Interviewer: Which surface does this antibody Fv cover? Its target is the HptB-dependent secretion and biofilm anti anti-sigma factor from Marinagarivorans.

Target: MIVEERENGKFILVLDDVFDFKRVEEFRACYEGISLEKSKEVSIDFTHTRYMDSSALGMLLNVKNYFKSSSATIKIVSVNEQIRKILTISRFDQRFVIE

Starting Fv: VH: QVQLPESGPRLVKPSETLSLTCSVSGESITKSYSYWTWIRQHPGKGLEWIGNIDIEEIPNYSPSLKTRLTISIDTSKNQFYLRLNSATAADTAVYYCARFAFLITSANRPGSGMGVWGQGTTVTVSS VL: DIVMTQSPLSLPVTPGEPASISCRSSQSLLKNNLVNFLDWYLQKPGQSPQLLIYLASNRFSGVPDRFSGSGSGTYFTLKISRVEAEDVGVYYCMQSVQTPWTFGQGTKVEIK

Structure prediction before any mutation:
């Protein structure tokens, strides 16, 4: 996983092909490295992500909770059709901006 | 196995508060993302959704009960709660708690629905 | 609110006979052209409700193959291919596409 900083307080967290319970600590280290003061938008990039498990839903909520005290918008971007179906069934389309 | 025993007084006087606890056993309330749900059933009648709450502590309430209703969650006690103020005889019912869960299988196939229910507790509102 | 209408409300059957219950919603339960947020529950006499079918057509764990669900949008059907004595009780459809979540009136299945 890698964090890329863009202009105007935008950060992109690029996921790998598997996003599951084994990646919890790595994922946490990535988003906790993002400055709460500087960040205005954090995009979680699923471009390469083919698989997610039930822990991944909780991991996404943990990001939202981490940034709750800031004004940052948390986005989920570039999901495939199968992951979009998972996010719809779990009502995550009502909790996150999904692009 | 997850179990959802309901507890609270069986008899409530009119105008008093109906208070119920759902204790979650067999799993942490935080283990899977769920809507923790209250359902009731009046004598001889069908099922009525009362409301739910999730781990973000965002409740949803039935419009007919909303002004009297509070649903809350305590993750440290592994419990969620129902409070219904100003009880009347019309609130006499069996009250159920249920877990509306989202399960993802090893093949990226999420489930849905109230797969776990409490045994139900009868609450009578009577003077 | 989404009104859920079941038919029939009473269904006497002989063991081994097929049974069919319909559920109609006042609004579409199909979300994002992907999933129907329609569940079927059975309440056996003296018991808590139990989940049979979720997302219109998926059998919940441990539910026998004789139960099947179908339909989309505003019209759904639960079928029991061969009713057994243990299948008696009240069947409810429920929508969870929007709050308040709403149930049908129930269909009472009894052995004739």
């Amino acid at each position: 996983m890698i964090v890329e900083e863009r202009e105007n307080g935008k950060f992109i967290l690029v996921l790998d092909d598997v996003f599951d319970f084994k990646r919890v600590e790595e994922f946490r280290a990535c988003y906790e490295g993002i400055s709460l003061e500087k960040s205005k938008e954090v995009s979680i990039d699923f471009t390469h992500t083919r698989y997610m498990d039930s822990s991944a839903l909780g991991m996404l909520l943990n990001v939202k909770n981490y940034f709750k005290s800031s004004s940052a918008t948390i986005k989920i971007v570039s999901v495939n059709e199968q992951i979009r179906k998972i996010l719809t069934i779990s009502r995550f389309d009502q909790r996150f901006v999904i692009e | 196995q997850v179990q959802l025993p309901e507890s609270g007084p069986r008899l409530v006087k009119p105008s008093e508060t109906l208070s119920l606890t759902c204790s979650v056993s067999g799993e942490s309330i935080t283990k899977s993302y769920s809507y923790w749900t209250w359902i009731r059933q009046h004598p001889g009648k069908g099922l009525e959704w009362i409301g739910n709450i999730d781990i973000e502590e965002i409740p949803n309430y039935s419009p007919s009960l909303k002004t009297r209703l509070t649903i809350s969650i305590d993750t440290s006690k592994n419990q969620f709660y129902l409070r219904l103020n100003s009880a009347t005889a019309a609130d006499t019912a069996v009250y159920y708690c249920a877990r509306f869960a989202f399960l993802i299988t090893s093949a990226n196939r999420p489930g849905s629905g109230m797969g776990v229910w409490g045994q139900g507790t009868t609450v009578t509102v009577s003077s | 609110d989404i009104v859920m209408t079941q038919s029939p409300l009473s269904l006497p059957v002989t063991p081994g006979e097929p049974a069919s219950i319909s559920c109609r919603s006042s609004q579409s339960l199909l979300k994002n052209n992907l999933v129907n947020f329609l569940d079927w529950y059975l309440q056996k006499p003296g018991q808590s409700p139990q989940l049979l079918i979720y997302l219109a057509s998926n059998r919940f764990s441990g539910v026998p193959d004789r139960f099947s669900g179908s339909g989309s949008g505003t019209y759904f059907t639960l079928k029991i291919s061969r009713v057994e004595a243990e299948d008696v009780g009240v069947y409810y459809c429920m929508q969870s596409v929007q709050t308040p979540w709403t149930f049908g009136q129930g269909t009472k299945v009894e052995i004739k």

Designer: A mostly helical surface, where hydrophobic Leu61, Ile86, Ile89 and Phe92 mix with positive Lys64, Arg91 and Arg95. Numbering is sequential along each chain, and residues without a heavy-chain or light-chain label are the target's. All structures and binding changes here are computed, not measured.

Interviewer: Do glutamine in place of heavy-chain Tyr35 and aspartate in place of light-chain Phe37 tighten or loosen the complex?

Designer: They loosen the modelled complex. Aspartate forms a salt bridge with Arg91, but the ring's packing against Ile89 and Arg91 disappears, probably a poor exchange. Glutamine, like the tyrosine, makes little contact.

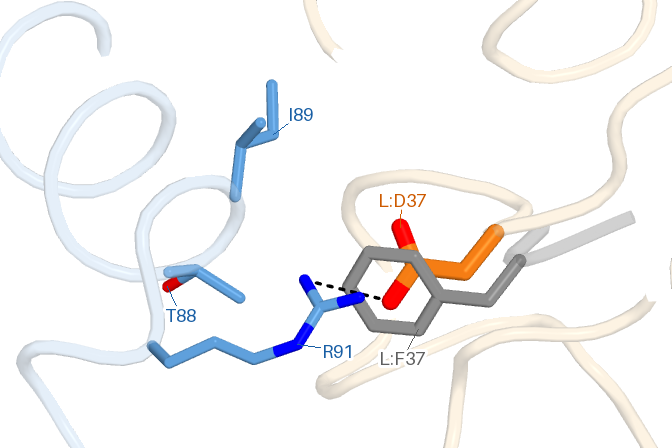
Aspartate (orange) in place of light-chain Phe37 (gray), with target Thr88, Ile89 and Arg91 (blue). These views use one predicted model apiece and draw its polar contacts as dashes; the text follows the consensus of the predictions, so the two can differ.

Interviewer: Is binding lower or higher with isoleucine, valine and arginine in place of light-chain Val35, Leu55 and Ser96?

Designer: Lower, in the prediction. The serine's hydrogen bonds to Arg91 vanish, and its replacement brings a like charge nearby. Isoleucine meets Thr88 instead of Lys85 and Ile89, while the new valine retains contact with Ile89.

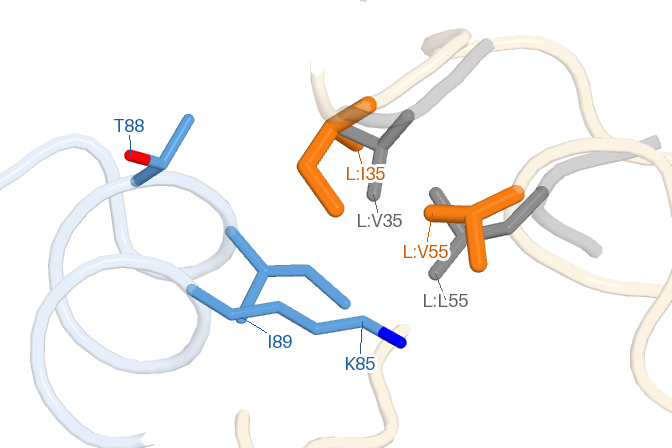
Isoleucine and valine in place of light-chain Val35 and Leu55, with Lys85, Thr88 and Ile89.

Interviewer: Is binding better with tryptophan in place of heavy-chain Glu56, plus tyrosine and methionine in place of light-chain Val35 and Phe37?

Designer: No, it's predicted to be far worse. No reliable structure emerges to explain why, though tryptophan cannot keep the glutamate's salt bridges to Lys64 and Arg95.

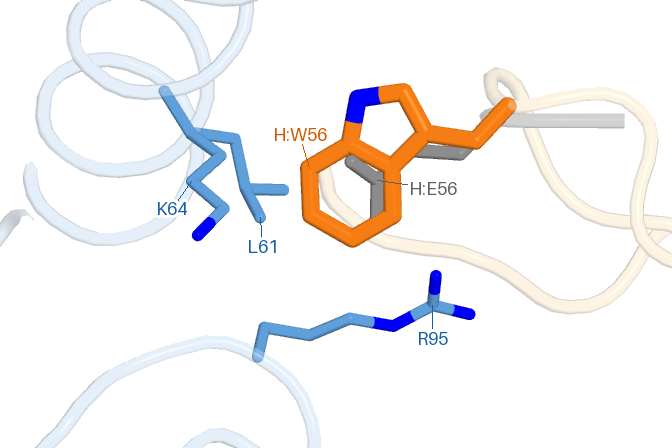
Tryptophan in place of heavy-chain Glu56, with Leu61, Lys64 and Arg95.

Interviewer: If tyrosine in place of heavy-chain Glu56 is the only difference, does binding stay the same?

Designer: No, predicted binding decreases. Tyrosine still lies against Leu61 and hydrogen-bonds to Asn62, but both salt bridges go, suggesting that the negative charge matters.

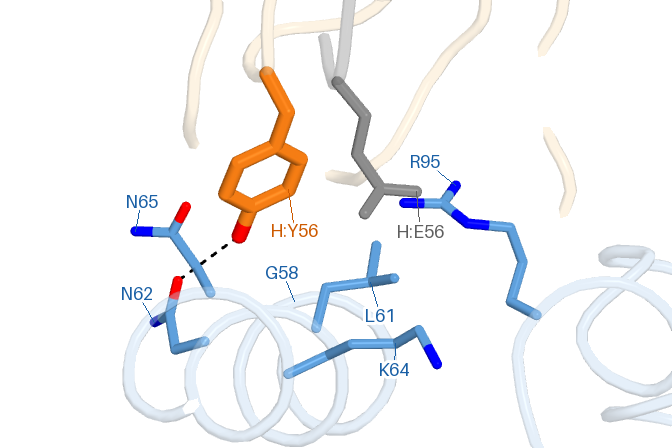
Tyrosine in place of heavy-chain Glu56, with Leu61, Asn62, Lys64 and Arg95.

Interviewer: Glutamine in place of light-chain Lys31: good idea or bad?

Designer: Neither; computed binding holds steady. The lysine only grazes Thr88, Asp93 and Gln94 here, and glutamine grazes Thr88, so little seems at stake.

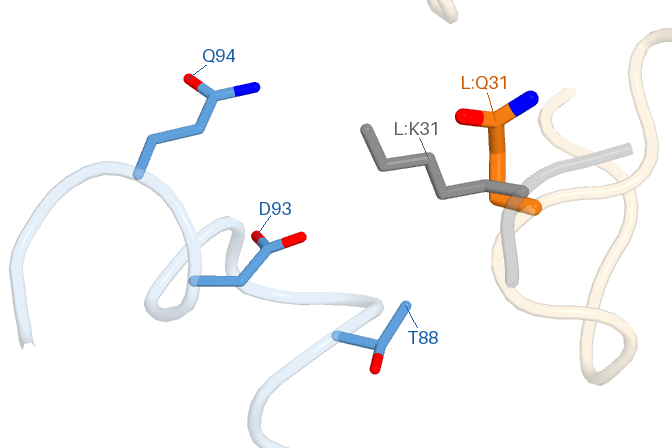
Glutamine in place of light-chain Lys31, with Thr88, Asp93 and Gln94.

Interviewer: Does threonine in place of light-chain Val35 tighten or loosen the complex?

Designer: It loosens it in the model. Valine rests against Lys85 and Ile89, which the similarly sized but polar threonine hardly engages. Heavy-chain Ile104 also cedes contacts to its neighbour, so the cost may be partly indirect.

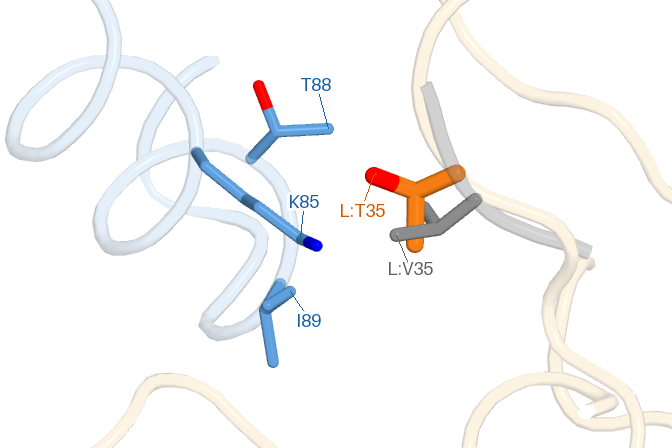
Threonine in place of light-chain Val35, with Lys85, Thr88 and Ile89.

Interviewer: Still from the starting design, is binding lower or higher with phenylalanine in place of heavy-chain Ile55?

Designer: Predicted binding is higher, and this mutant becomes the current lead. Isoleucine only brushes Leu61, whereas the ring reaches Leu61, Phe92 and Arg95, plausibly burying more hydrophobic surface.

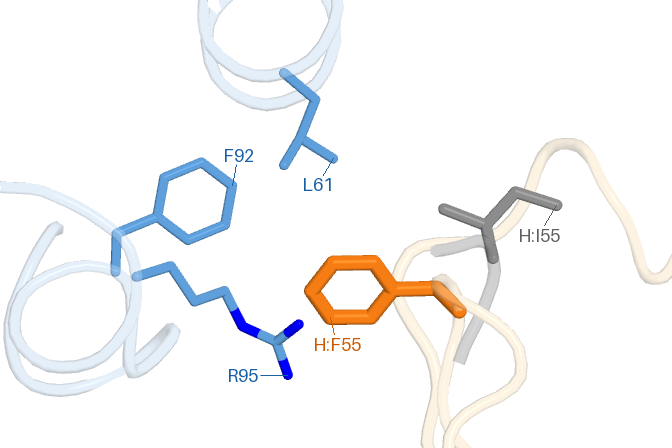
Phenylalanine in place of heavy-chain Ile55, with Leu61, Phe92 and Arg95.

Interviewer: Is binding better with phenylalanine, glutamine and valine in place of heavy-chain Tyr35, Ile104 and Thr105?

Designer: Not better; it's predicted to be about unchanged, so the current lead stays. Phenylalanine keeps the Arg91 contact without the hydrogen bond to Arg95. Glutamine gives up packing against Met52, Asp53, Leu57 and Ile86, and valine makes no lasting contact. The contacts don't explain why this costs so little.

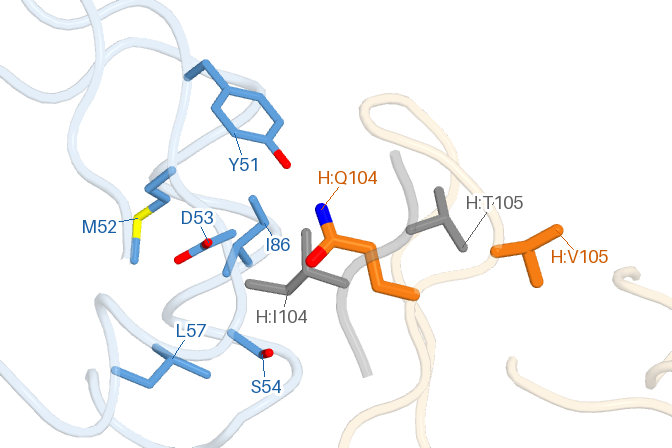
Glutamine and valine in place of heavy-chain Ile104 and Thr105, with Tyr51, Asp53, Leu57 and Ile86.

Interviewer: With leucine and tyrosine in place of heavy-chain Phe100 and Phe102, and leucine in place of light-chain Phe37, does binding stay the same?

Designer: No, it's expected to decrease. Tyrosine adds contacts with Leu57 and Ile89, and heavy-chain position 100 remains peripheral. The light-chain leucine, however, loses the ring's hold on Thr88, Ile89 and Arg91, a possible cause.

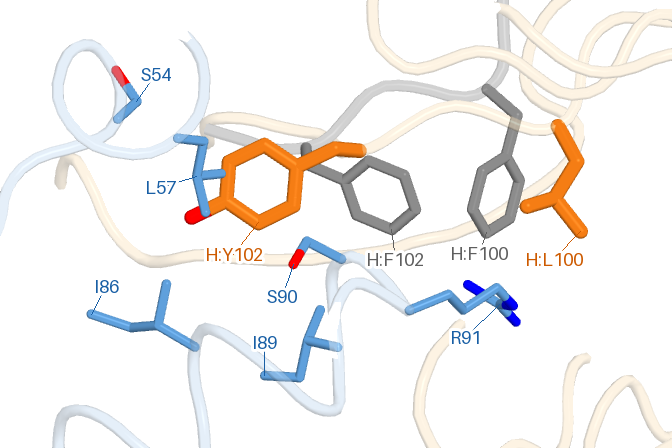
Leucine and tyrosine in place of heavy-chain Phe100 and Phe102, with Leu57, Ile89, Ser90 and Arg91.

Interviewer: Isoleucine, glycine and proline in place of heavy-chain Phe55, Asn108 and Ser112: good idea or bad?

Designer: Bad; predicted binding drops sharply. Isoleucine loses Phe92, and glycine loses the asparagine's hydrogen bonds to Arg50, Met52 and Gln82. Proline gains contact with Ile89 but may distort its loop. No replacement can be blamed alone.

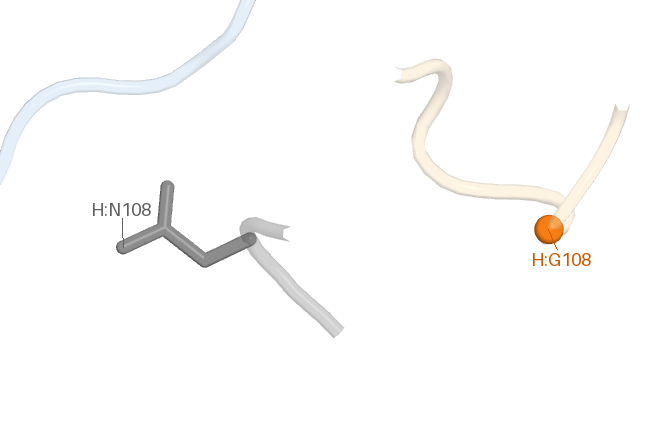
Glycine in place of heavy-chain Asn108, with the old binder laid onto the new pose.

Interviewer: Do phenylalanine and methionine in place of heavy-chain Tyr33 and Phe100 tighten or loosen the complex?

Designer: They tighten the modelled complex, and both join the current lead. Without its hydroxyl, the ring forfeits a hydrogen bond to Gly58's backbone but adds Ser54, Leu57 and Phe92 to its Gly58 and Leu61 contacts. Methionine, like its predecessor, only skims Arg91. Broader packing may explain the gain, though neither replacement appears alone.

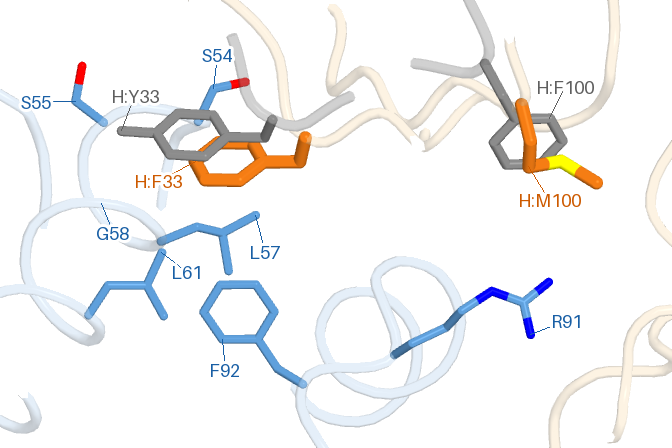
Phenylalanine and methionine in place of heavy-chain Tyr33 and Phe100, with Leu57, Gly58, Leu61, Arg91 and Phe92.

Interviewer: Is binding lower or higher with asparagine in place of heavy-chain Ser32?

Designer: Neither; the prediction is essentially the same, and the current lead stays. Neither side chain holds a stable contact with the target.

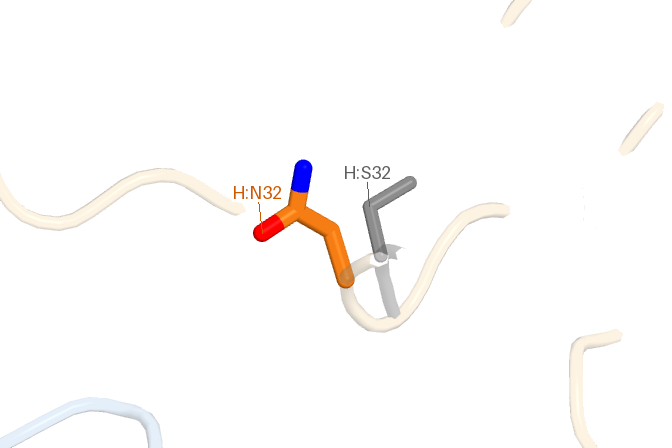
Asparagine in place of heavy-chain Ser32.

Interviewer: Is binding better with asparagine, isoleucine and glycine in place of heavy-chain Ser32, Phe55 and Asn108?

Designer: Better in the model, yes, making this the current lead. Glycine trades packing against Tyr51 for a backbone hydrogen bond to Gln82. Isoleucine keeps only Leu61, while heavy-chain Phe33 picks up Arg95, and the new asparagine grazes Ser54. The same isoleucine and glycine appear in the much poorer proline mutant, so their effect seems to depend on context.

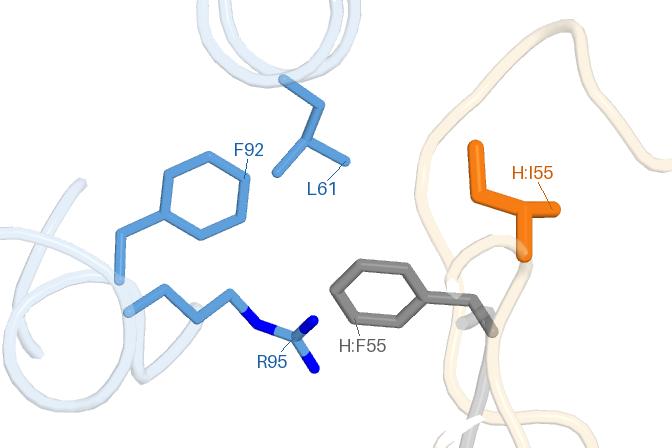
Isoleucine in place of heavy-chain Phe55, with Leu61, Phe92 and Arg95.

Interviewer: If serine, alanine and glutamine in place of heavy-chain Asn32, Ser34 and Gly108 are the only differences, does binding stay the same?

Designer: No, computed binding decreases. Serine and alanine make no lasting contact. Glutamine gains Tyr51, Met52 and Ile86, yet hydrogen bonds involving the glycine backbone, heavy-chain Tyr35 and heavy-chain Thr105 disappear. Its bulk may displace its neighbours.

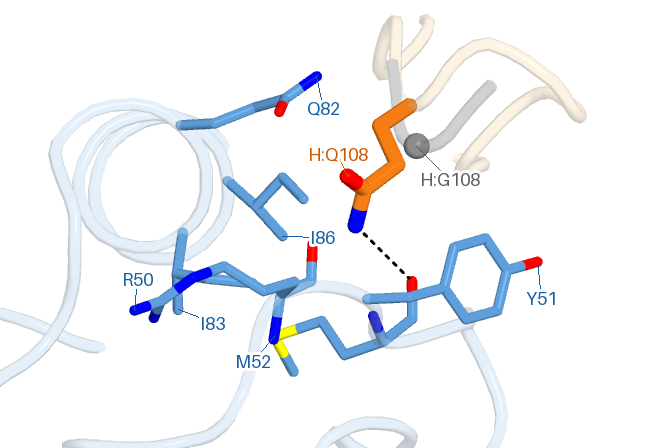
Glutamine in place of heavy-chain Gly108, with Tyr51, Met52, Gln82 and Ile86.

Interviewer: Arginine and threonine in place of heavy-chain Ser106 and Gly111: good idea or bad?

Designer: Neither, really. Predicted binding holds steady, and they aren't kept. Before and after, these positions merely brush Tyr51 and Ile89, respectively.

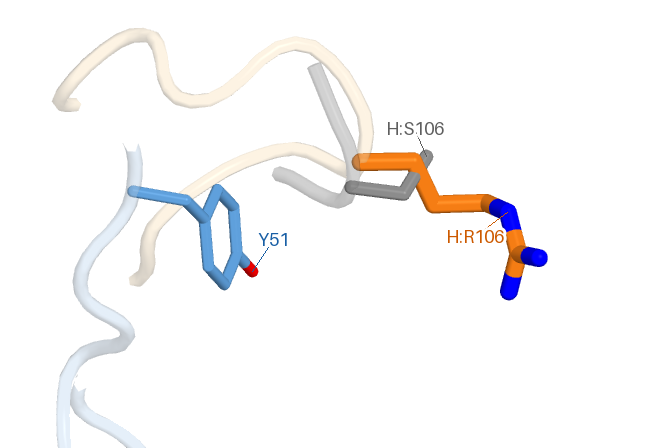
Arginine in place of heavy-chain Ser106, with Tyr51.

Interviewer: Which design comes out best?

Designer: The mutant with heavy-chain Asn32, Phe33, Met100 and Gly108, predicted to bind far better than the start: VH: QVQLPESGPRLVKPSETLSLTCSVSGESITKNFSYWTWIRQHPGKGLEWIGNIDIEEIPNYSPSLKTRLTISIDTSKNQFYLRLNSATAADTAVYYCARMAFLITSAGRPGSGMGVWGQGTTVTVSS VL: DIVMTQSPLSLPVTPGEPASISCRSSQSLLKNNLVNFLDWYLQKPGQSPQLLIYLASNRFSGVPDRFSGSGSGTYFTLKISRVEAEDVGVYYCMQSVQTPWTFGQGTKVEIK

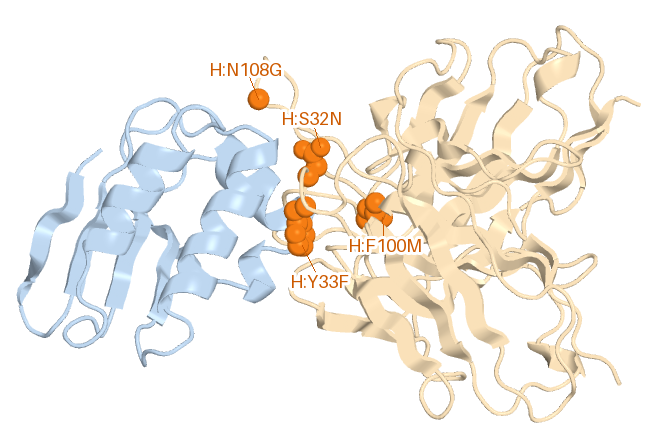
The final complex, with the target pale blue, the binder pale orange and side chains differing from the start as orange spheres.

Interviewer: So what does this target want from a binder?

Designer: The predictions favor hydrophobic cover with polar anchors. Heavy-chain Phe33 covers Leu61 and Phe92, while acidic heavy-chain Asp54 and Glu56 pair with Arg95, the latter also with Lys64. Around Ile89 and Arg91, they favor valine at light-chain 35, an aromatic ring at light-chain 37 and a small hydrogen-bonding residue at light-chain 96, though the last two rest on combined replacements. Heavy-chain Phe102, Ile104 and Pro110 line the helix bearing Ile86 and Ile89, and the preferred sizes at heavy-chain 55 and 108 appear to depend on context. The predictions argue against removing heavy-chain Glu56's charge, making the light-chain contacts with Ile89 polar, or placing a positive charge beside Arg91.